Changes to a minibinder against acidic leucine-rich nuclear phosphoprotein 32

The target was a member of the acidic leucine-rich nuclear phosphoprotein 32 family, with this sequence: MEMKKRISLELRNRSPAEVAELVVDNCVSGDGEVEGLTDEYAELEILSMVNAGLTSLSKLPPLPKLRKLEVSDNAIAGGLDALAEKCPNLTYLNLSGNKIKELSAIEVLQNLKNLKSLDLYNCEVSTLDDYRESVFELLSQLTYLDGYDQEDNEVPDSEADDGEPRPLSV

The starting binder was: DDEEREEIIRQIRYVEEQIAYLKYEMRPLFKNRKKNGGENRQLYAQVRSEYHQLEKLLRFLLRQLQ

Folding the sequences together gives this model.
Amino acid sequence: MEMKKRISLELRNRSPAEVAELVVDNCVSGDGEVEGLTDEYAELEILSMVNAGLTSLSKLPPLPKLRKLEVSDNAIAGGLDALAEKCPNLTYLNLSGNKIKELSAIEVLQNLKNLKSLDLYNCEVSTLDDYRESVFELLSQLTYLDGYDQEDNEVPDSEADDGEPRPLSV
Amino acid sequence: DDEEREEIIRQIRYVEEQIAYLKYEMRPLFKNRKKNGGENRQLYAQVRSEYHQLEKLLRFLLRQLQ
């Protein structure tokens, strides 16, 4: 399903201004650009566009309340300046399974002052020697990379970025 | 109605159980990510992707109780 149509269907009878979470995974972007989002989504906090054929985030509108963005399994190689410009309050970014090859491609993420968690696994950059050390040094605001902090401790369940449920106890 | 609400609660419990299982699987794969020529890193990536899909499903189910 084309991304613009999928977003329209997920909206249902709501106005864009009423939507806090939009999940449009496994849709199709014919030109690799984000399509069907406007600055009317002023209350959007969570956006997921996983496996959507994206190559670029340049057409993201201003999303001032966006705190969680999932764009895993796309073909994004760079151009992340759009995130710092359009999504200044982003705290969680999932770029896993994209075409990020080198640290220079994520250097602009320094401008996301609130960025706490970043996923880059299955990107070529994650195979570099000293990958974790280099990313934490480059992004001093970052607490978690690929689900773990610098000490290899897990993200706490009580304050997961997406309201992660507590594990079942036996 | 009450039957529909109880079914959603059962689905939530099932998803929470699956999330807990995946988190338990991910931990050793991450801790040993440099071993076995990087196979553990690839398996970690796969399990973590499934985990994120279940997290989205859980948020959807929780909204239906509201």

All structures and outcomes here are computational predictions, with no experimental check.

1. The first candidate, Y51W/K56N, ranked worse than the parent sequence (the best binder so far, here the starting one). On the binder's second helix, K56 had formed salt bridges with target D25 and E70, hydrogen-bonded to S48 and rested against V23. The shorter, neutral asparagine only grazed this patch. Position 51 had no lasting target contact as either residue, so the lost lysine was the likelier cause.

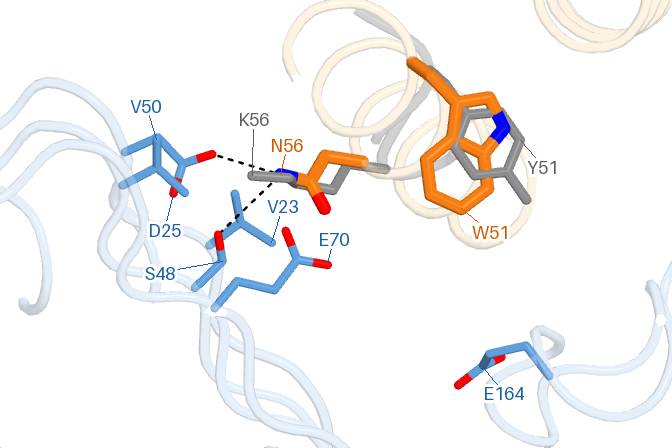
K56N and Y51W near target V23, D25, S48 and E70, with old side chains in gray, new ones in orange and target residues in blue. Throughout, dashed lines are the polar contacts of just the one model drawn; some don't hold up in repeat predictions, and the text doesn't count them.

2. E17D/R33H/H52N ranked far worse, and no reliable binding arrangement was predicted. R33, in the binder's loop, had paired with target D152, while H52 on the second helix had hydrogen-bonded to target Y92 and D119. E17 on the first helix had no steady partner. Histidine carries little of arginine's charge and asparagine is shorter than histidine, so either substitution could have hurt.

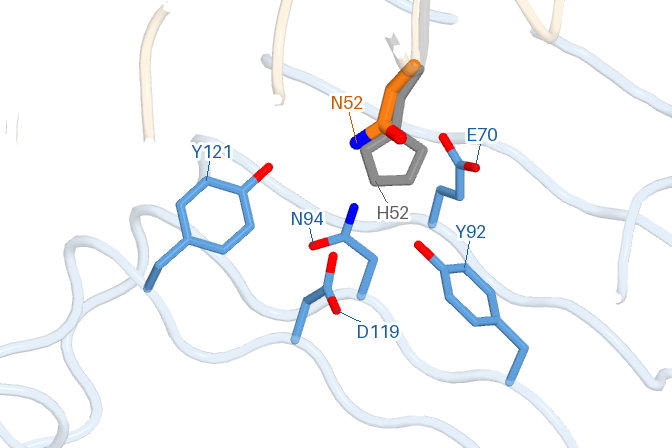
H52N overlaid on the parent's pose, near target Y92, D119 and Y121.

3. With R48E alone, the candidate ranked far worse and could not be confidently placed on the target. Binder R48, in the middle of the second helix, had formed a salt bridge with target D119 and lain against Y121 and D146. A glutamate between those aspartates would be expected to turn attraction into repulsion.

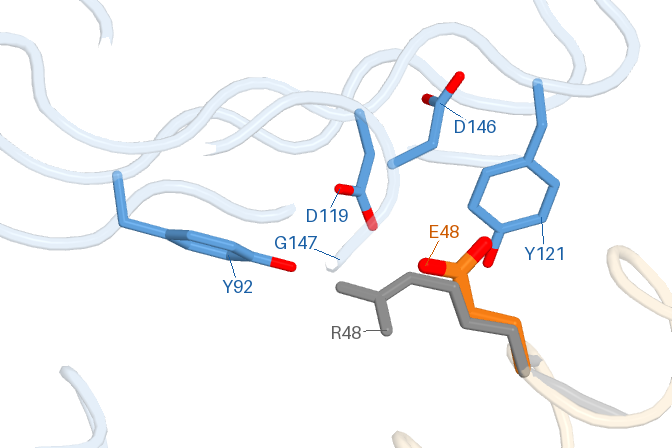
R48E overlaid on the parent's pose, near target D119, Y121 and D146.

4. E17M/S49A/R59V also ranked far worse, with no dependable model of the complex. Binder E17 had no regular contact, and S49 only brushed target D73 and Y121. R59, further along the second helix, had lain across target E21 and I46 and paired with E21's charge. Valine has neither that reach nor that charge, making it the main suspect of the three.

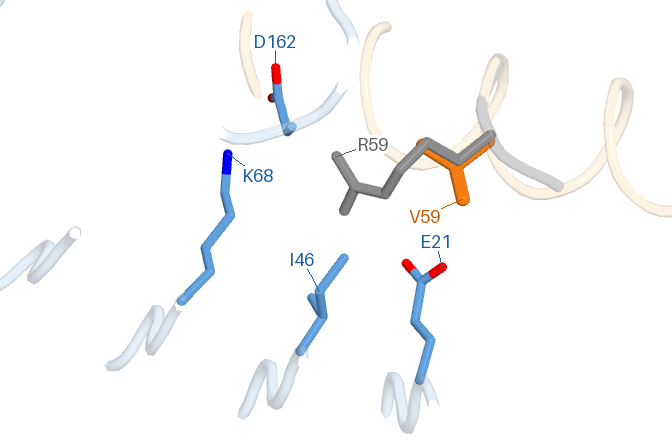
R59V overlaid on the parent's pose, near target E21, I46 and K68.

5. The single change H52M ranked far worse and left the binder's placement uncertain. Methionine is about the size of histidine but cannot replace its hydrogen bonds to target Y92 and D119. This site appeared to need a particular polar group as well as bulk.

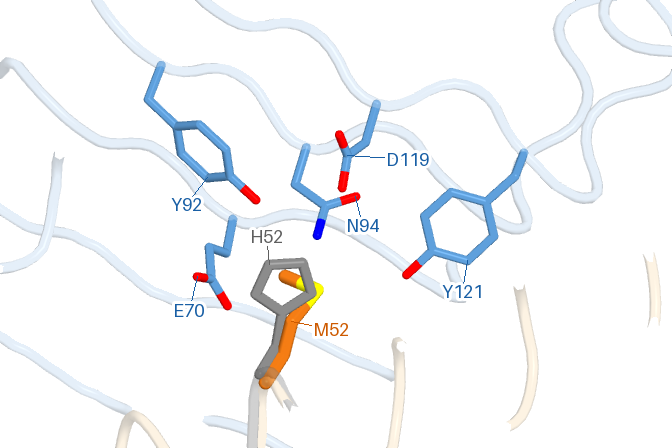
H52M overlaid on the parent's pose, near target Y92, N94 and D119.

6. A20F/F30Y/Y51P ranked far worse, yielding no trustworthy complex. Of these binder residues, only F30, at the end of the first helix, had steady contacts, resting against target R132, Y148 and D152. Tyrosine would add just a hydroxyl there. Proline, however, lacks the backbone NH that a helix needs, so P51 may have distorted the helix between R48 and H52.

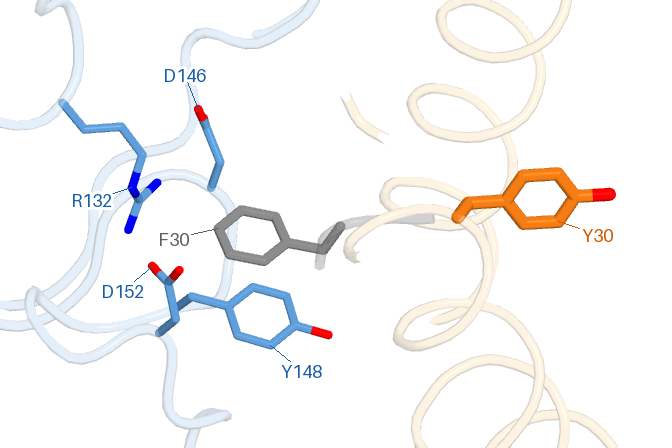
F30Y overlaid on the parent's pose, near target R132, Y148 and D152.

7. For I19Y/K23E/K31L, the ranking was far worse and the docking unresolved. All three lay on the binder's first helix, where I19 had no persistent contact and K31 only skimmed target D152. K23 had formed a salt bridge with target D157, so reversing its charge beside this acidic stretch was the most plausible problem.

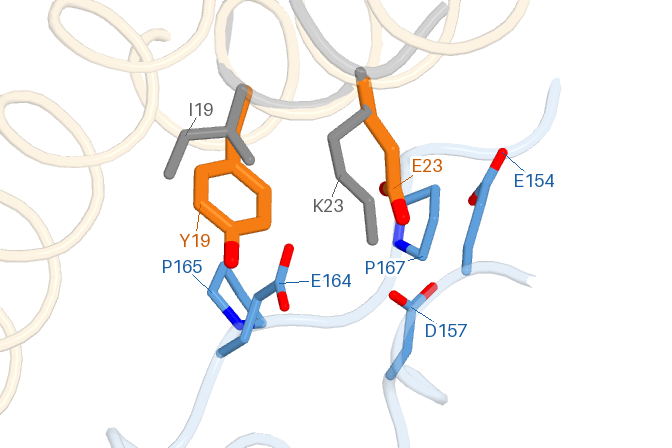
K23E and I19Y overlaid on the parent's pose, near target E154, D157 and P167.

8. K23E/R59P ranked far worse, again without a credible binding position. It repeated the charge reversal facing target D157, removed the arginine paired with target E21, and put a proline into the binder's second helix. Any of these could have been enough.

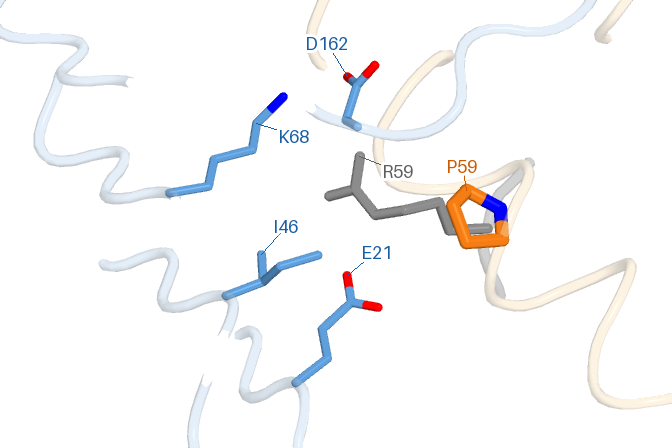
R59P overlaid on the parent's pose, near target E21, I46 and K68.

9. On its own, R63W ranked far worse, and the predicted complex became unreliable. Binder R63, near the end of the second helix, had rested on target E21 and formed a salt bridge with it. Tryptophan offers a broad surface but no charge, which suggested that the electrostatic pairing mattered.

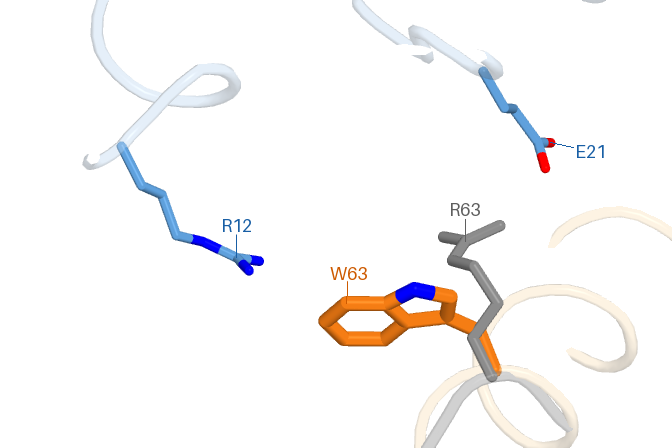
R63W overlaid on the parent's pose, near target R12 and E21.

10. K31N/R63A ranked far worse as well, with no convincing placement. Binder K31 had only a marginal contact with target D152, whereas R63A again removed a partner of target E21. With both a small and a large neutral residue faring badly at 63, lost charge was a simpler explanation than crowding, although K31N may have contributed.

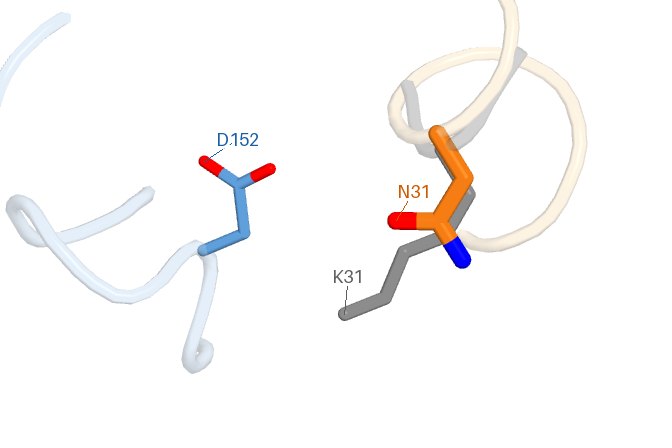
K31N overlaid on the parent's pose, near target D152.

11. The candidate carrying only R59Q ranked far worse and had no well-defined position on the target. Glutamine is polar and comfortable in a helix, but cannot form a salt bridge with target E21. Together with the valine and proline candidates, this pointed to a need for a long, positive side chain at binder position 59, despite the nearby like charge of target K68.

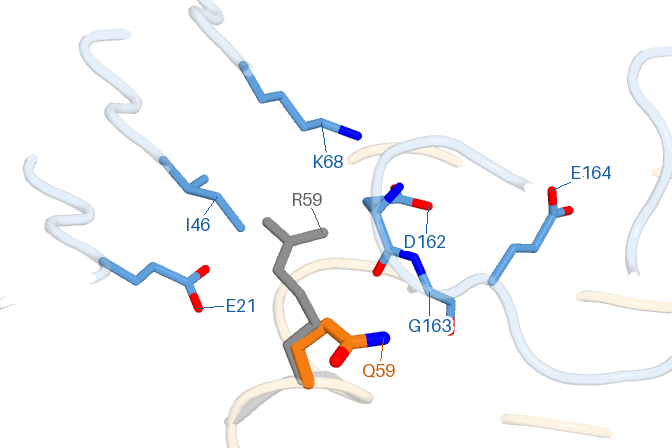
R59Q overlaid on the parent's pose, near target E21, I46, K68 and E164.

12. E55R ranked better and became the parent sequence. On the binder's second helix, E55 had sat close to the like charge of E164 in the target's acidic tail. Arginine instead formed a salt bridge with target D162. The gain probably came from replacing a repulsion with an attraction.

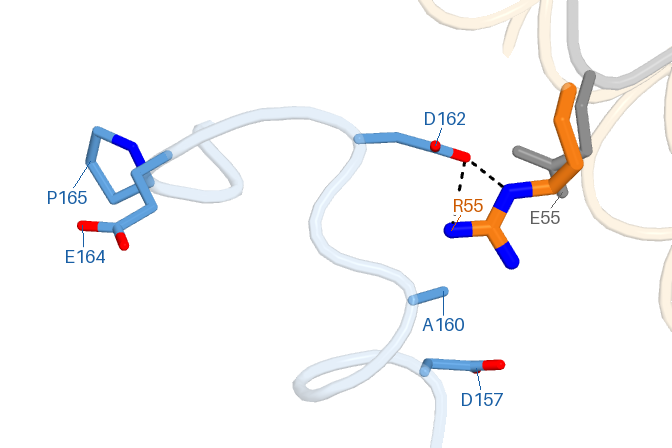
E55R near target A160, D162 and E164.

13. F30H/Y44F ranked better than the new parent, and both changes were kept. Binder H30 still lay against target R132, Y148 and D152, and added a hydrogen bond to D152 that phenylalanine could not make. On the second helix, F44 gave up tyrosine's hydrogen bond to the backbone of target D146 but packed against D146 and Y148. Nearby, binder R27 gained a backbone hydrogen bond with target Y148, and binder R33 engaged R132 and D152 more closely. A polar ring seemed to suit the charged surroundings of position 30, though neither change was tested alone.

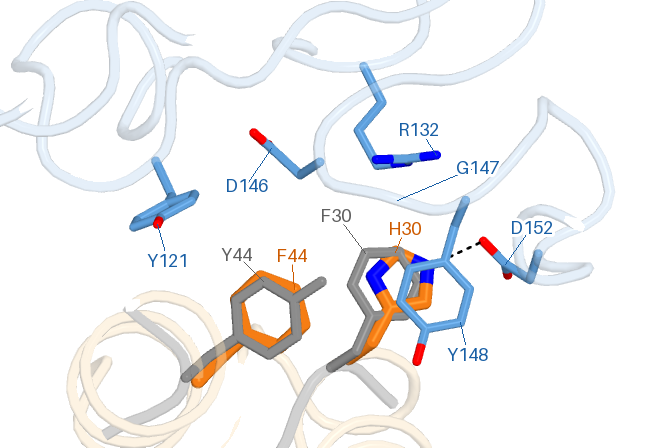
F30H and Y44F near target Y121, R132, D146, Y148 and D152.

14. K23R/M26A/A45G ranked better and was carried forward whole. Binder R23 kept the salt bridges that lysine made in the parent, with target E154 and D157, and its branched tip added a hydrogen bond to the backbone of V155. Position 26 on the first helix only grazed target Y148, before and after. On the second helix, G45 lost most of alanine's contact with target Y121, while binder F44 now packed against that ring and R41 reached target T127. The smaller residues may have let the binder settle differently, but the credit could not be divided.

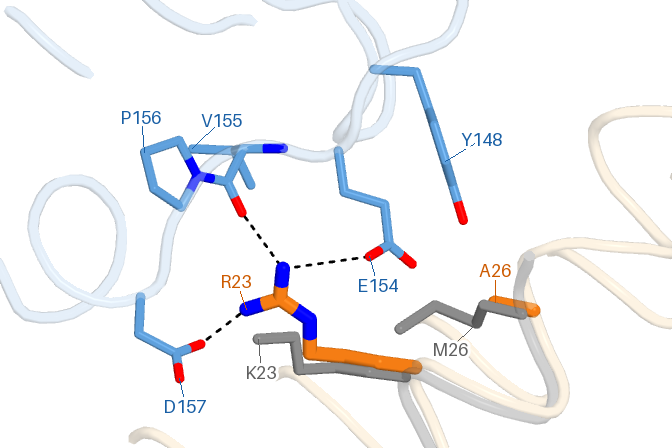
K23R and M26A near target Y148, E154, V155 and D157.

15. R27Q/F44L/K56N ranked far worse, so the parent stayed. On the binder's first helix, Q27 lost arginine's salt bridge with target E154 and the backbone hydrogen bond with Y148. L44 kept target Y121 but no longer lay against D146 or Y148, and N56 again made only glancing contact with target D25 and E70. Binder R41 gained a backbone hydrogen bond with Y121, but S49 lost its hydrogen bonds to that residue and H52 its bond to target Y92. The damage appeared to be spread across the interface.

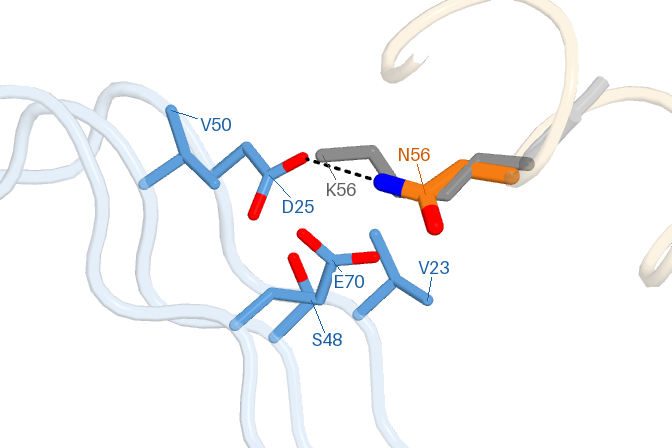
K56N near target D25, S48 and E70.

16. With H30Q/R33E/L62D, the ranking was far worse and no reliable complex emerged. Q30 removed the binder ring that had rested on target R132, Y148 and D152. E33 put a negative charge where arginine had paired with D152, and D62 replaced a second-helix leucine lying against target R166. Each new acid had a target arginine nearby, but the target's overall acidity may have outweighed that.

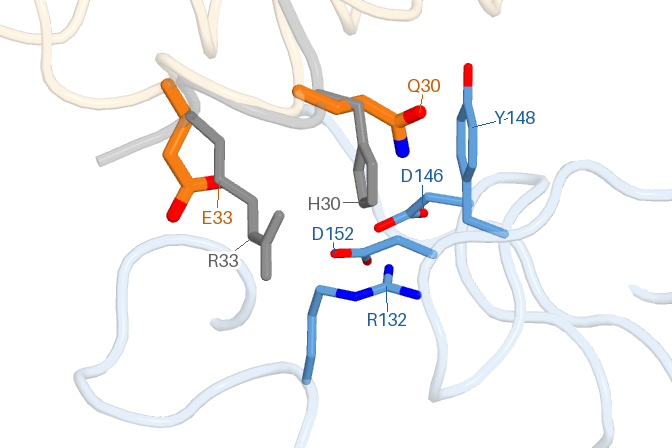
H30Q and R33E overlaid on the parent's pose, near target R132, Y148 and D152.

17. H30K/L65R/Q66M ranked far worse, and the binder shifted on the target. K30 still touched target D152 and hydrogen-bonded to N153, but lost the packing against R132 and Y148. At the binder's C-terminus, R65 only brushed target P167, where leucine had packed, and M66 lost glutamine's contact with P165. Binder R27 also lost its hydrogen bond with target Y148, and R41 its contact with T127. Extra positive charge apparently could not make up for lost fit.

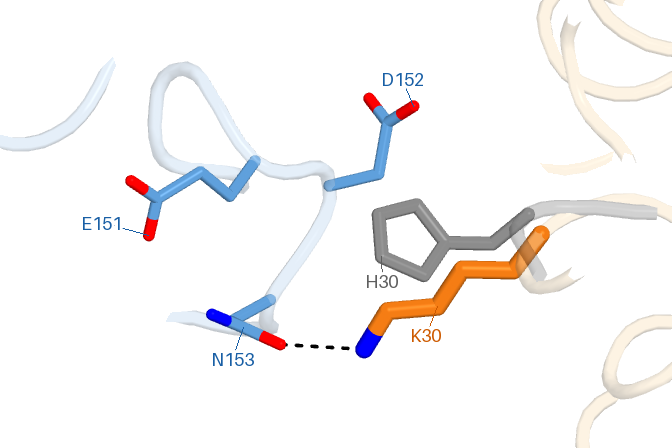
H30K near target E151, D152 and N153, with the old binder overlaid on the new pose.

The best design was candidate 14, which combined K23R/M26A/F30H/Y44F/A45G/E55R. It ranked far better than the start and had a confidently predicted interface: DDEEREEIIRQIRYVEEQIAYLRYEARPLHKNRKKNGGENRQLFGQVRSEYHQLRKLLRFLLRQLQ

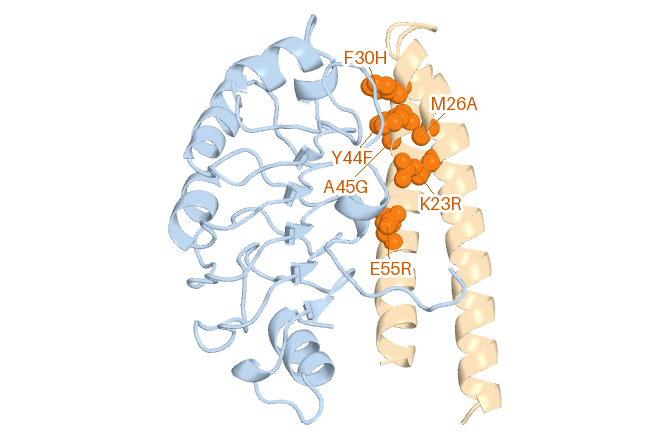
The whole final complex, with the target in pale blue, the binder in pale orange and side chains that differ from the start as orange spheres.

Overall, the predictions favored long, positive side chains aimed at specific acids on the target. The clearest evidence, from single changes, was for binder R48 at target D119, R59 and R63 at E21, and R55 at the acidic tail, where its partner in the final model was D161. They likewise favored H52 for its hydrogen bonds to target Y92 and D119.

Combined changes gave less direct support for binder K56 at target D25 and E70, R23 at E154 and D157, R27 at E154, and R33 at D152. Around target Y121 and Y148, the preferred design had rings, with histidine at binder position 30 and phenylalanine at 44, plus small residues at 26 and 45. Binder L62 and L65 supplied packing against target R166 and P167.

The predictions argued against neutralizing or reversing those positive charges, replacing H52, or trading the rings and leucines for residues that pack less well, even positive ones. Proline in the second helix also looked best avoided, though it was never tested alone.